# Shaping a minibinder against the toxin RelE

The target is RelE, the toxin of an addiction module from the Microgenomates group of bacteria. The binding site spans part of its sheet, nearby loops and its C-terminal helical region, with an N-terminal helix at one edge. A 94-residue minibinder meets this surface through its first and third helices.

Target sequence: MRLTILGSARKQLKGLPKFKQIIVSQKIRALTTGKQISNVETLSGYRSVYRVRVGDYRIVYKRTIDEVCVVVIGHRKEAYKLLERLLG

Starting binder: GKEEEKRIMKAVKALKIVIEYVIKKYAERDLKDKKIKKEFKKEMRKYGKKVTKEHLKELRKHPGKIRKTSMRYLSKFLDKADGVIVKKIEKENQ

The two are predicted to dock like this:
Amino acid sequence: MRLTILGSARKQLKGLPKFKQIIVSQKIRALTTGKQISNVETLSGYRSVYRVRVGDYRIVYKRTIDEVCVVVIGHRKEAYKLLERLLG
Amino acid sequence: GKEEEKRIMKAVKALKIVIEYVIKKYAERDLKDKKIKKEFKKEMRKYGKKVTKEHLKELRKHPGKIRKTSMRYLSKFLDKADGVIVKKIEKENQ
Repeated sequence: MRLTILGSARKQLKGLPKFKQIIVSQKIRALTTGKQISNVETLSGYRSVYRVRVGDYRIVYKRTIDEVCVVVIGHRKEAYKLLERLLG
Repeated sequence: GKEEEKRIMKAVKALKIVIEYVIKKYAERDLKDKKIKKEFKKEMRKYGKKVTKEHLKELRKHPGKIRKTSMRYLSKFLDKADGVIVKKIEKENQ
């Protein structure tokens, strides 16, 4: 199964601490093996778009019959931290 | 009372601020095309208005759960943003 990581997702991956890069990269490669992956969600209203959790990170990817394309590696912690601070 | 309403409105303002922060951050982080950035921001601001309306209604029903409710509505917004950003990235590349 082919693996593509889009440029913005590659930048996001390289911006992680080294040990987090390893863990996230291992999860990305597992997406290509056809094994059952825990914590996978479909994105409502989007065909073939999925999200999987790895700690505080989320990998948003598109899957076709023979390709996994990683679009976003998201870290929501900053948004939650900002909201927490503004709530007081 | 007055203090409860102040806390509710503070939370509504807080969520609005974070939503705008996320919209700008996602557009700058993930998109290149100026027109597609504008489309993303417009679509997400429209959804953000819906989310903040629902957030306020829910806070008035359950004023003792401001923090939990506010985090839940931010999560709802972020989930939508993930889907929309993928769609805009695909449009940019095609």

All structures and binding effects here are inferred by computation, not observed in experiments. Each variant makes one or more swaps in the template, meaning the best design so far. Swaps are always in the binder, and residues of RelE are marked as the target's.

## The first helix and the sheet

Problem: Binder Asp30 hydrogen-bonds to target Gln12. What comes of changing aspartate 30 to tyrosine?

Solution: Predicted affinity increases, and this variant becomes the template. Tyr30 rests against target Gln12 and Val72, while binder Tyr26 and Asp82 both pick up target Arg58. A larger, uncharged side chain probably suits this partly nonpolar spot better than a carboxylate.

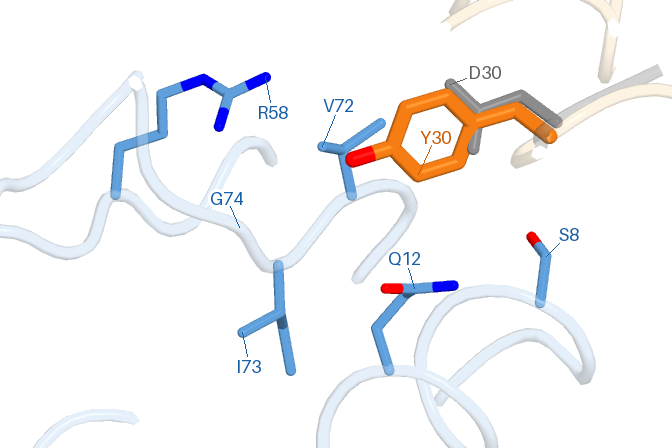
Aspartate 30 (gray) to tyrosine (orange), with target residues including Gln12, Arg58 and Val72 in blue. Only one of the repeated predictions is pictured each time, with dashes for its possible hydrogen bonds; only those that persist from model to model count as bonds in the text.

Problem: Binder Leu15 grazes target Leu83, Lys25 pairs with target Glu78, and Val86 sits on target Val49, Lys62 and Val71. What if we change leucine 15 to methionine, lysine 25 to valine and valine 86 to alanine?

Solution: The calculation disfavors the set, so the template stays. Met15 remains peripheral, Val25 loses the salt bridge, and Ala86 hardly reaches the sheet. Lost packing is a plausible cause, though no swap is isolated.

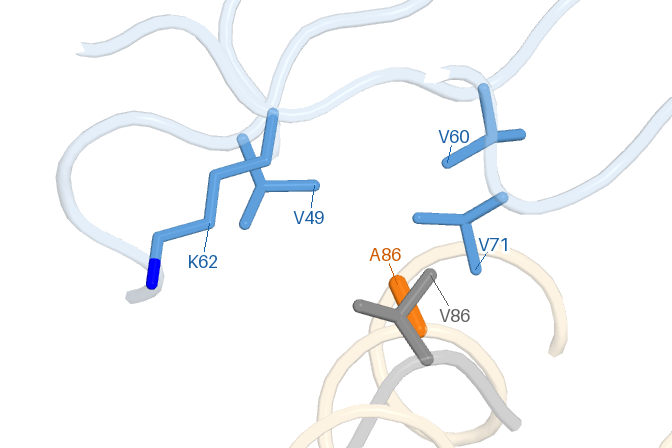
Valine 86 to alanine, beside target Val49, Val60, Lys62 and Val71.

## Around the target's C-terminal helix

Problem: Leu78, in the binder's third helix, lies against target Arg76 and Tyr80, and its backbone hydrogen-bonds to that arginine. How does leucine 78 to glutamine fare?

Solution: The swap is predicted to be tolerated, but is not adopted. Gln78 keeps its contacts with target Arg76 and lets go of the tyrosine, suggesting that this bit of packing is dispensable.

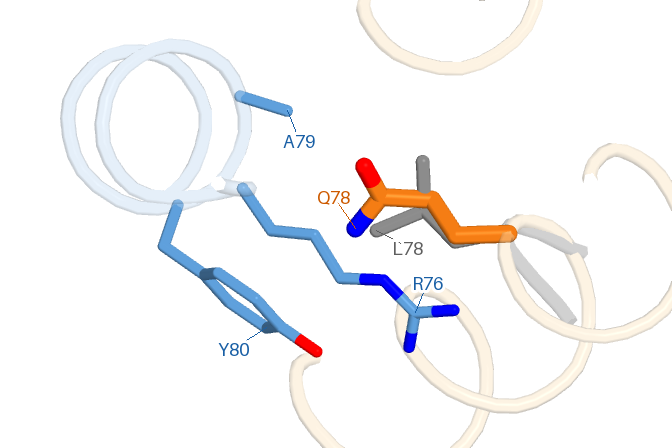
Leucine 78 to glutamine, near target Arg76, Ala79 and Tyr80.

Problem: Binder Val18 nestles among target Ala79, Leu82 and Leu83, Lys25 pairs with target Glu78, and Gly83 skims target Leu43 and Tyr46. What about valine 18 to threonine, lysine 25 to glutamine and glycine 83 to phenylalanine?

Solution: Predicted affinity is about the same, and the template stands. Thr18 keeps valine's neighbors, Gln25 loses the salt bridge, and Phe83 settles onto target Leu43 and Tyr46. Gains and losses may cancel.

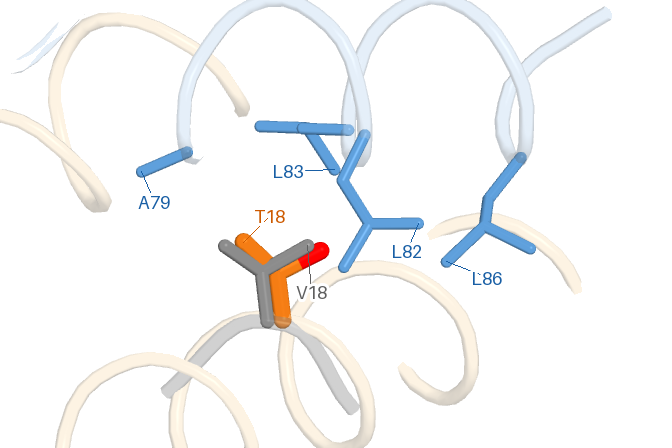
Valine 18 to threonine, among target Ala79, Leu82, Leu83 and Leu86.

Problem: What does valine 18 to threonine do alone, where the valine meets target Ala79, Leu82 and Leu83?

Solution: The calculation shows no real preference, so valine stays. Threonine has a similar branched shape, which probably lets it keep the same packing. The salt bridge from binder Lys25 to target Glu78 disappears at no evident cost.

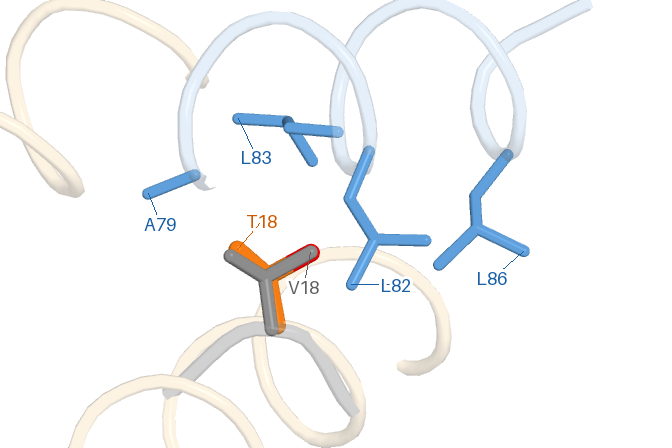
Valine 18 to threonine, facing target Ala79, Leu82 and Leu83.

## The third helix and the target's arginines

Problem: Binder Tyr21 hydrogen-bonds to target Glu78 and touches target Leu82. Asp79 forms salt bridges with target Arg51 and Arg76, as Glu90 does with target Lys62. What follows from tyrosine 21 to phenylalanine, aspartate 79 to glutamate and glutamate 90 to asparagine?

Solution: Predicted affinity decreases, and the swaps are dropped. Phe21 keeps packing but lacks the hydrogen bond, Glu79 turns to the backbone of target Ser44, and Asn90 only brushes the lysine. The lost salt bridges may be responsible, although the effects cannot be separated.

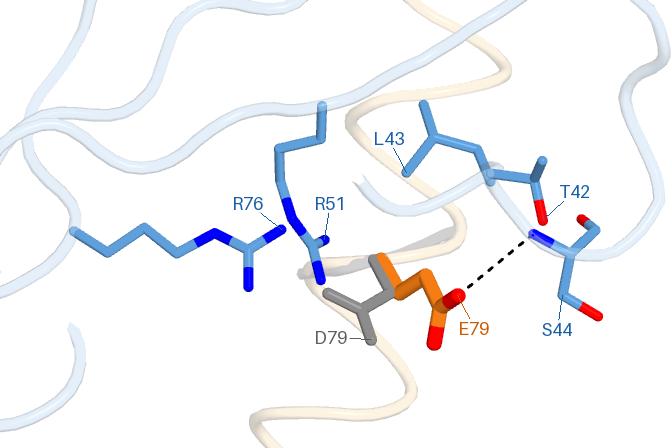
Aspartate 79 to glutamate, with target Ser44, Arg51 and Arg76.

Problem: Binder Tyr26 hydrogen-bonds to target Arg58, and Leu78 leans on target Arg76 and Tyr80. Asp82 pairs with target Arg51, Arg58 and Arg76 while touching target Val60. How do tyrosine 26 to glutamate, leucine 78 to threonine and aspartate 82 to phenylalanine fare?

Solution: By the model, this variant is less likely to bind, and it is set aside. Glu26 and Thr78 largely disengage. Phe82 lies against target Arg58, Val60, Val72 and Gly74, but that packing apparently cannot repay the lost interactions.

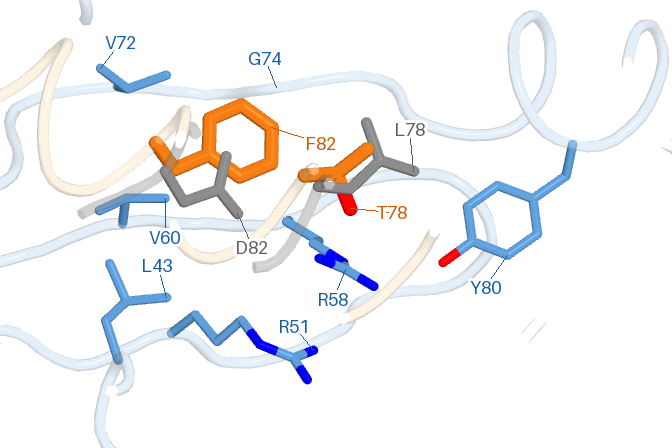
Aspartate 82 to phenylalanine and leucine 78 to threonine, near target Arg51, Arg58, Val60 and Tyr80.

Problem: With binder Asp82 among those same target arginines, what does aspartate 82 to asparagine do by itself?

Solution: It is predicted to be severely damaging, so aspartate stays. Asn82 still touches target Val60, but the salt bridges vanish, along with hydrogen bonds from binder Tyr26 and Leu78. Since the two side chains are nearly the same size, the negative charge is very likely what matters.

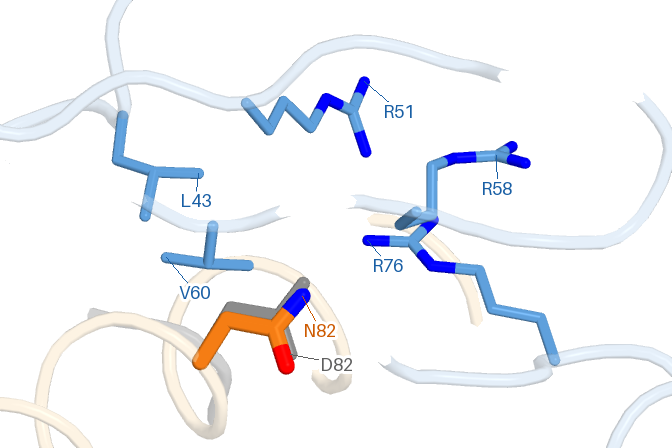
Aspartate 82 to asparagine, amid target Arg51, Arg58, Val60 and Arg76.

## Both binder helices and the target's loop

Problem: Binder Val18 contacts target Ala79, Leu82 and Leu83, Gly83 scarcely meets target Leu43 and Tyr46, and Lys88 has no lasting partner. What happens with valine 18 to threonine, glycine 83 to phenylalanine and lysine 88 to tyrosine?

Solution: The combination is predicted to be advantageous and becomes the template. Thr18 packs as valine does, Tyr88 stays clear of the target, and Phe83 spreads across target Thr42, Leu43, Tyr46, Val49 and Arg51. Binder Asp82 gives up target Arg58. The ring filling empty space is the likeliest benefit, though the earlier Phe83 variant, with Gln25 and less extensive ring packing, shows no gain.

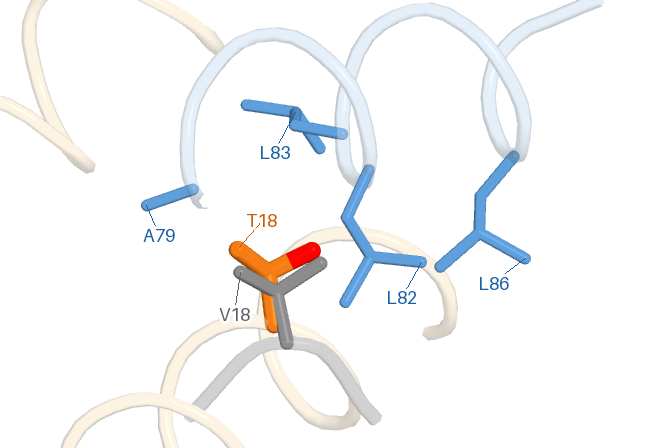
Valine 18 to threonine, against target Ala79, Leu82, Leu83 and Leu86.

Problem: Binder Ala14 touches target Leu86 and Leu87, and Ser75 hydrogen-bonds to target Tyr80. Tyr30 now rests on target Ser8 and Val72 and bonds to the backbone of target Ile73. What about alanine 14 to valine, tyrosine 30 to isoleucine and serine 75 to tryptophan?

Solution: The calculation strongly disfavors this variant, and it is discarded. The model cannot place the binder reliably, so no contacts explain the result. Crowding where small residues give way to larger ones is one guess.

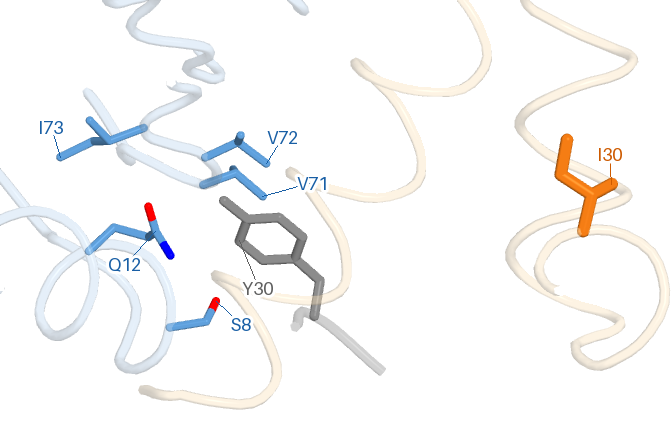
Tyrosine 30 to isoleucine, overlaid on the template's pose, near target Ser8, Val72 and Ile73.

Problem: Given those contacts of Tyr30 with target Ser8, Val72 and Ile73, how does tyrosine 30 to leucine compare?

Solution: Predicted affinity holds roughly steady, and tyrosine is retained. Leu30 only grazes target Ser8, Gln12 and Val72, while binder Tyr26 and Asp82 regain target Arg58. The earlier gain here may owe more to removing aspartate than to adding a ring.

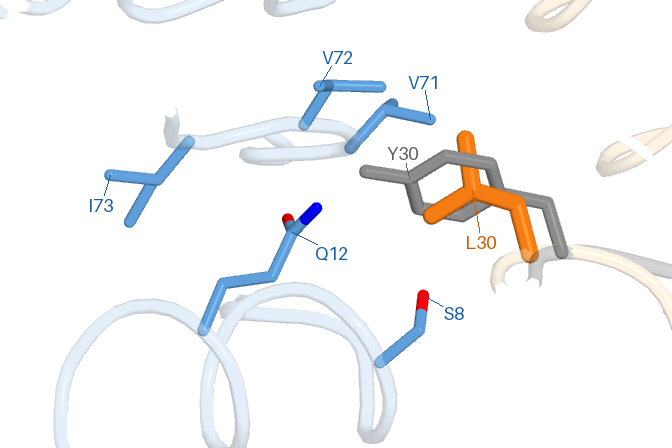
Tyrosine 30 to leucine, beside target Ser8, Gln12 and Val72.

Problem: Binder Thr18 meets target Ala79, Leu82 and Leu83, Tyr73 has no stable target contact, and Phe83 covers the patch around target Leu43 and Tyr46. What results from threonine 18 to valine, tyrosine 73 to leucine and phenylalanine 83 to glycine?

Solution: Predicted affinity is lower, leaving the template in place. Val18 packs like threonine and Leu73 remains off the interface, but Gly83 leaves the patch mostly bare. The missing ring is the main suspect.

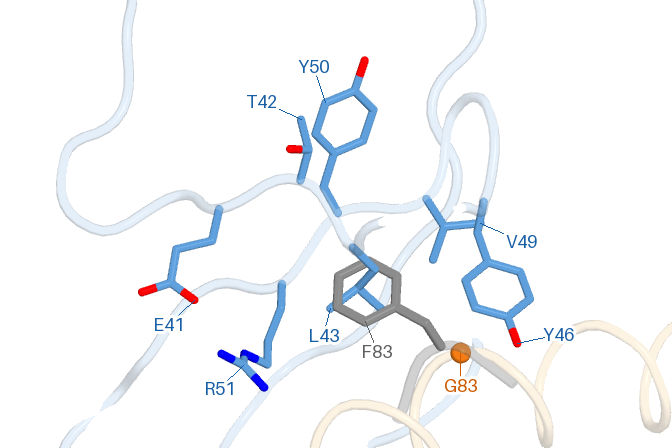
Phenylalanine 83 to glycine, with target Thr42, Leu43, Tyr46, Val49 and Arg51.

Problem: Binder Lys25 now just brushes target Glu78, Arg29 lies on target Gln12, and Leu74 fits against target Ala79, Tyr80 and Leu83. What if we change lysine 25 to histidine, arginine 29 to serine and leucine 74 to tryptophan?

Solution: The model finds this variant far less likely to bind, and it is not kept. His25 and Ser29 make little or no contact. Trp74 keeps leucine's neighbors, but binder Thr18 loses target Ala79, and Asp82 trades target Arg76 for Arg58. The bulky ring may shift the interface, though the other swaps could contribute.

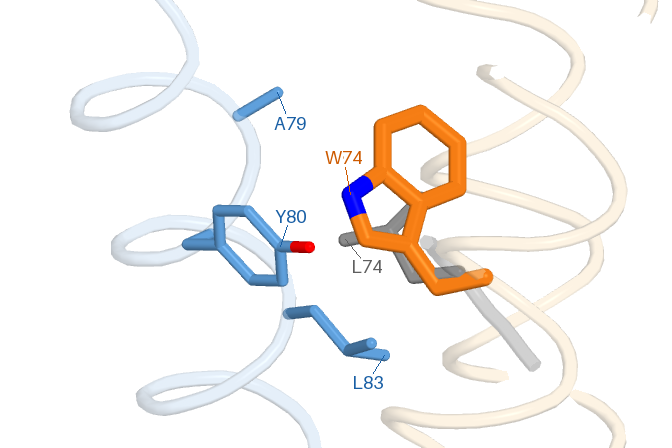
Leucine 74 to tryptophan, against target Ala79, Tyr80 and Leu83.

Problem: Binder Phe83 contacts target Thr42, Leu43, Tyr46, Val49 and Arg51. What does phenylalanine 83 to glycine do alone?

Solution: The swap is predicted to be damaging, so phenylalanine stays. Gly83 barely reaches target Leu43 and Tyr46, and binder Asp82 stops packing against target Arg51. This isolates the value of Phe83, which probably buries nonpolar surface and may also steady the helix better than glycine.

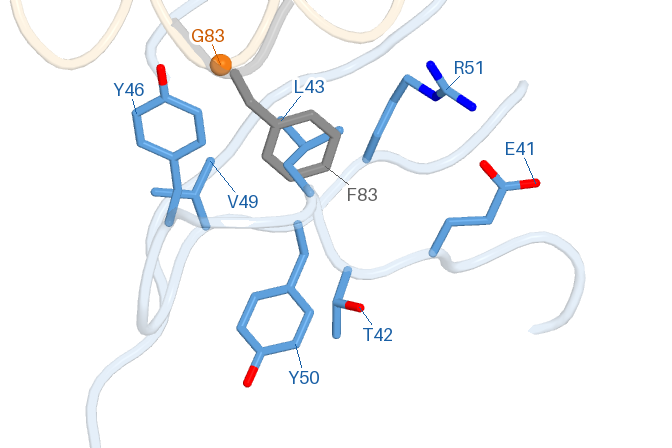
Phenylalanine 83 to glycine, facing target Leu43, Tyr46, Val49 and Arg51.

## Toward the target's C terminus

Problem: Binder Arg67 forms a salt bridge with target Glu84 and a hydrogen bond to the backbone of target Gly88. How does arginine 67 to leucine fare?

Solution: It is predicted to be tolerated, without displacing the template. Leu67 loses both interactions and only skims target Leu87. Polar contacts at the rim may be worth little because water competes for them.

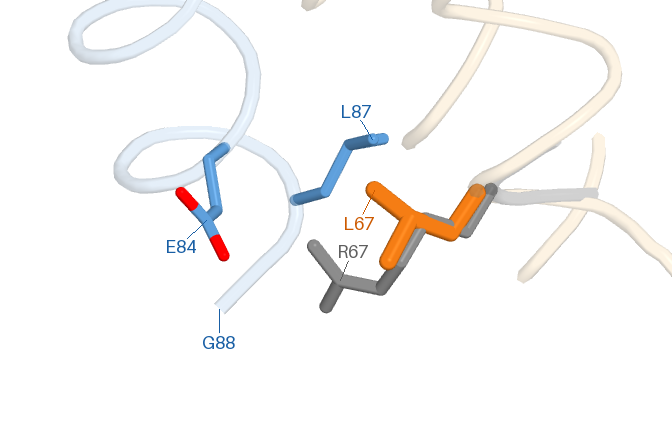
Arginine 67 to leucine, near target Glu84, Leu87 and Gly88.

Problem: Binder Thr18 sits among target Ala79, Leu82 and Leu83. What is the effect of threonine 18 to valine alone?

Solution: Predicted affinity is essentially unchanged, and threonine remains. Val18 touches the same residues, again suggesting that shape counts for more here than the hydroxyl.

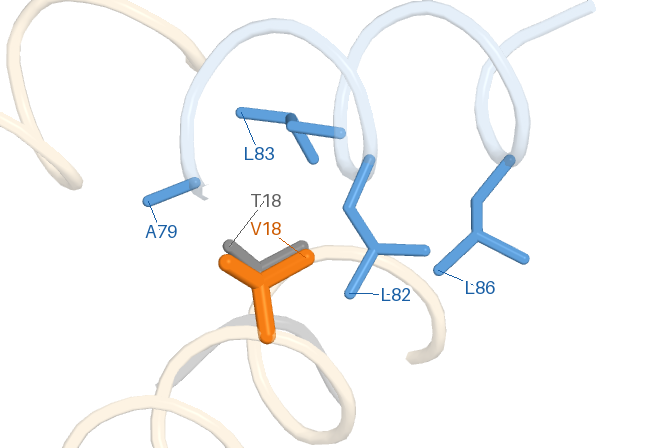
Threonine 18 to valine, among target Ala79, Leu82, Leu83 and Leu86.

Problem: Lys10, in the binder's first helix, lightly touches target Leu86, Leu87 and Gly88. What comes of lysine 10 to isoleucine?

Solution: The calculation rates the two about equally, and lysine stays. Ile10 merely grazes target Leu86, probably sitting too far out to bury much surface.

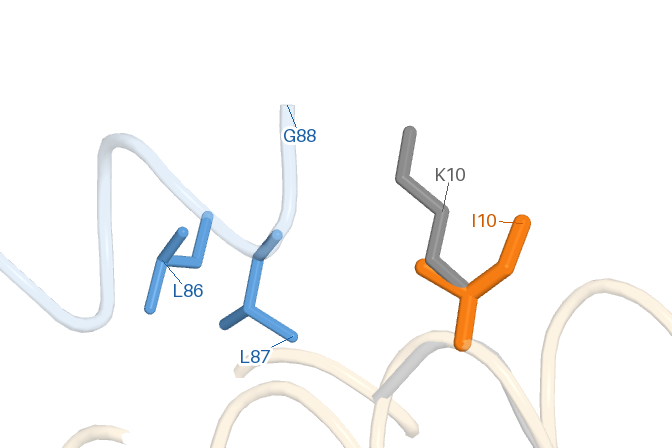
Lysine 10 to isoleucine, beside target Leu86, Leu87 and Gly88.

## The whole interface

The best design carries aspartate 30 to tyrosine, valine 18 to threonine, glycine 83 to phenylalanine and lysine 88 to tyrosine. Its predicted affinity is far higher than the starting binder's, and its interface is modelled with confidence.

Final binder: GKEEEKRIMKAVKALKITIEYVIKKYAERYLKDKKIKKEFKKEMRKYGKKVTKEHLKELRKHPGKIRKTSMRYLSKFLDKADFVIVKYIEKENQ

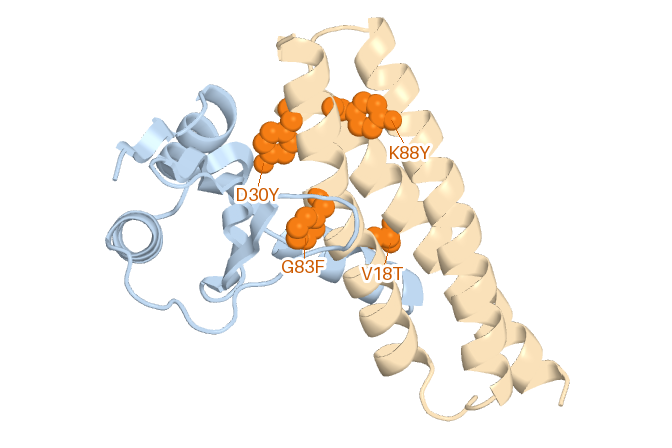
The final complex, with the target pale blue, the binder pale orange and side chains that differ from the start as orange spheres.

The predictions most clearly favor two neighbors on the binder's third helix: a negatively charged Asp82 facing target Arg51 and Arg76, and a large nonpolar Phe83 over target Leu43, Tyr46 and Val49. At binder position 30 they prefer tyrosine to aspartate, with leucine about as good as tyrosine. Position 18 accepts valine or threonine, and positions 10, 67 and 78 each tolerate the single swap tried. Tyr88 is never tested alone and has no evident interface role.

More tentatively, because the evidence comes from combined swaps, the predictions favor keeping the binder's acidic Asp79 and Glu90, its nonpolar Leu74 and Val86, and its small Ala14 and Ser75. They argue against neutralizing Asp82, stripping the ring from position 83 and, less certainly, adding bulk where the binder already lies close to the target's C-terminal helix.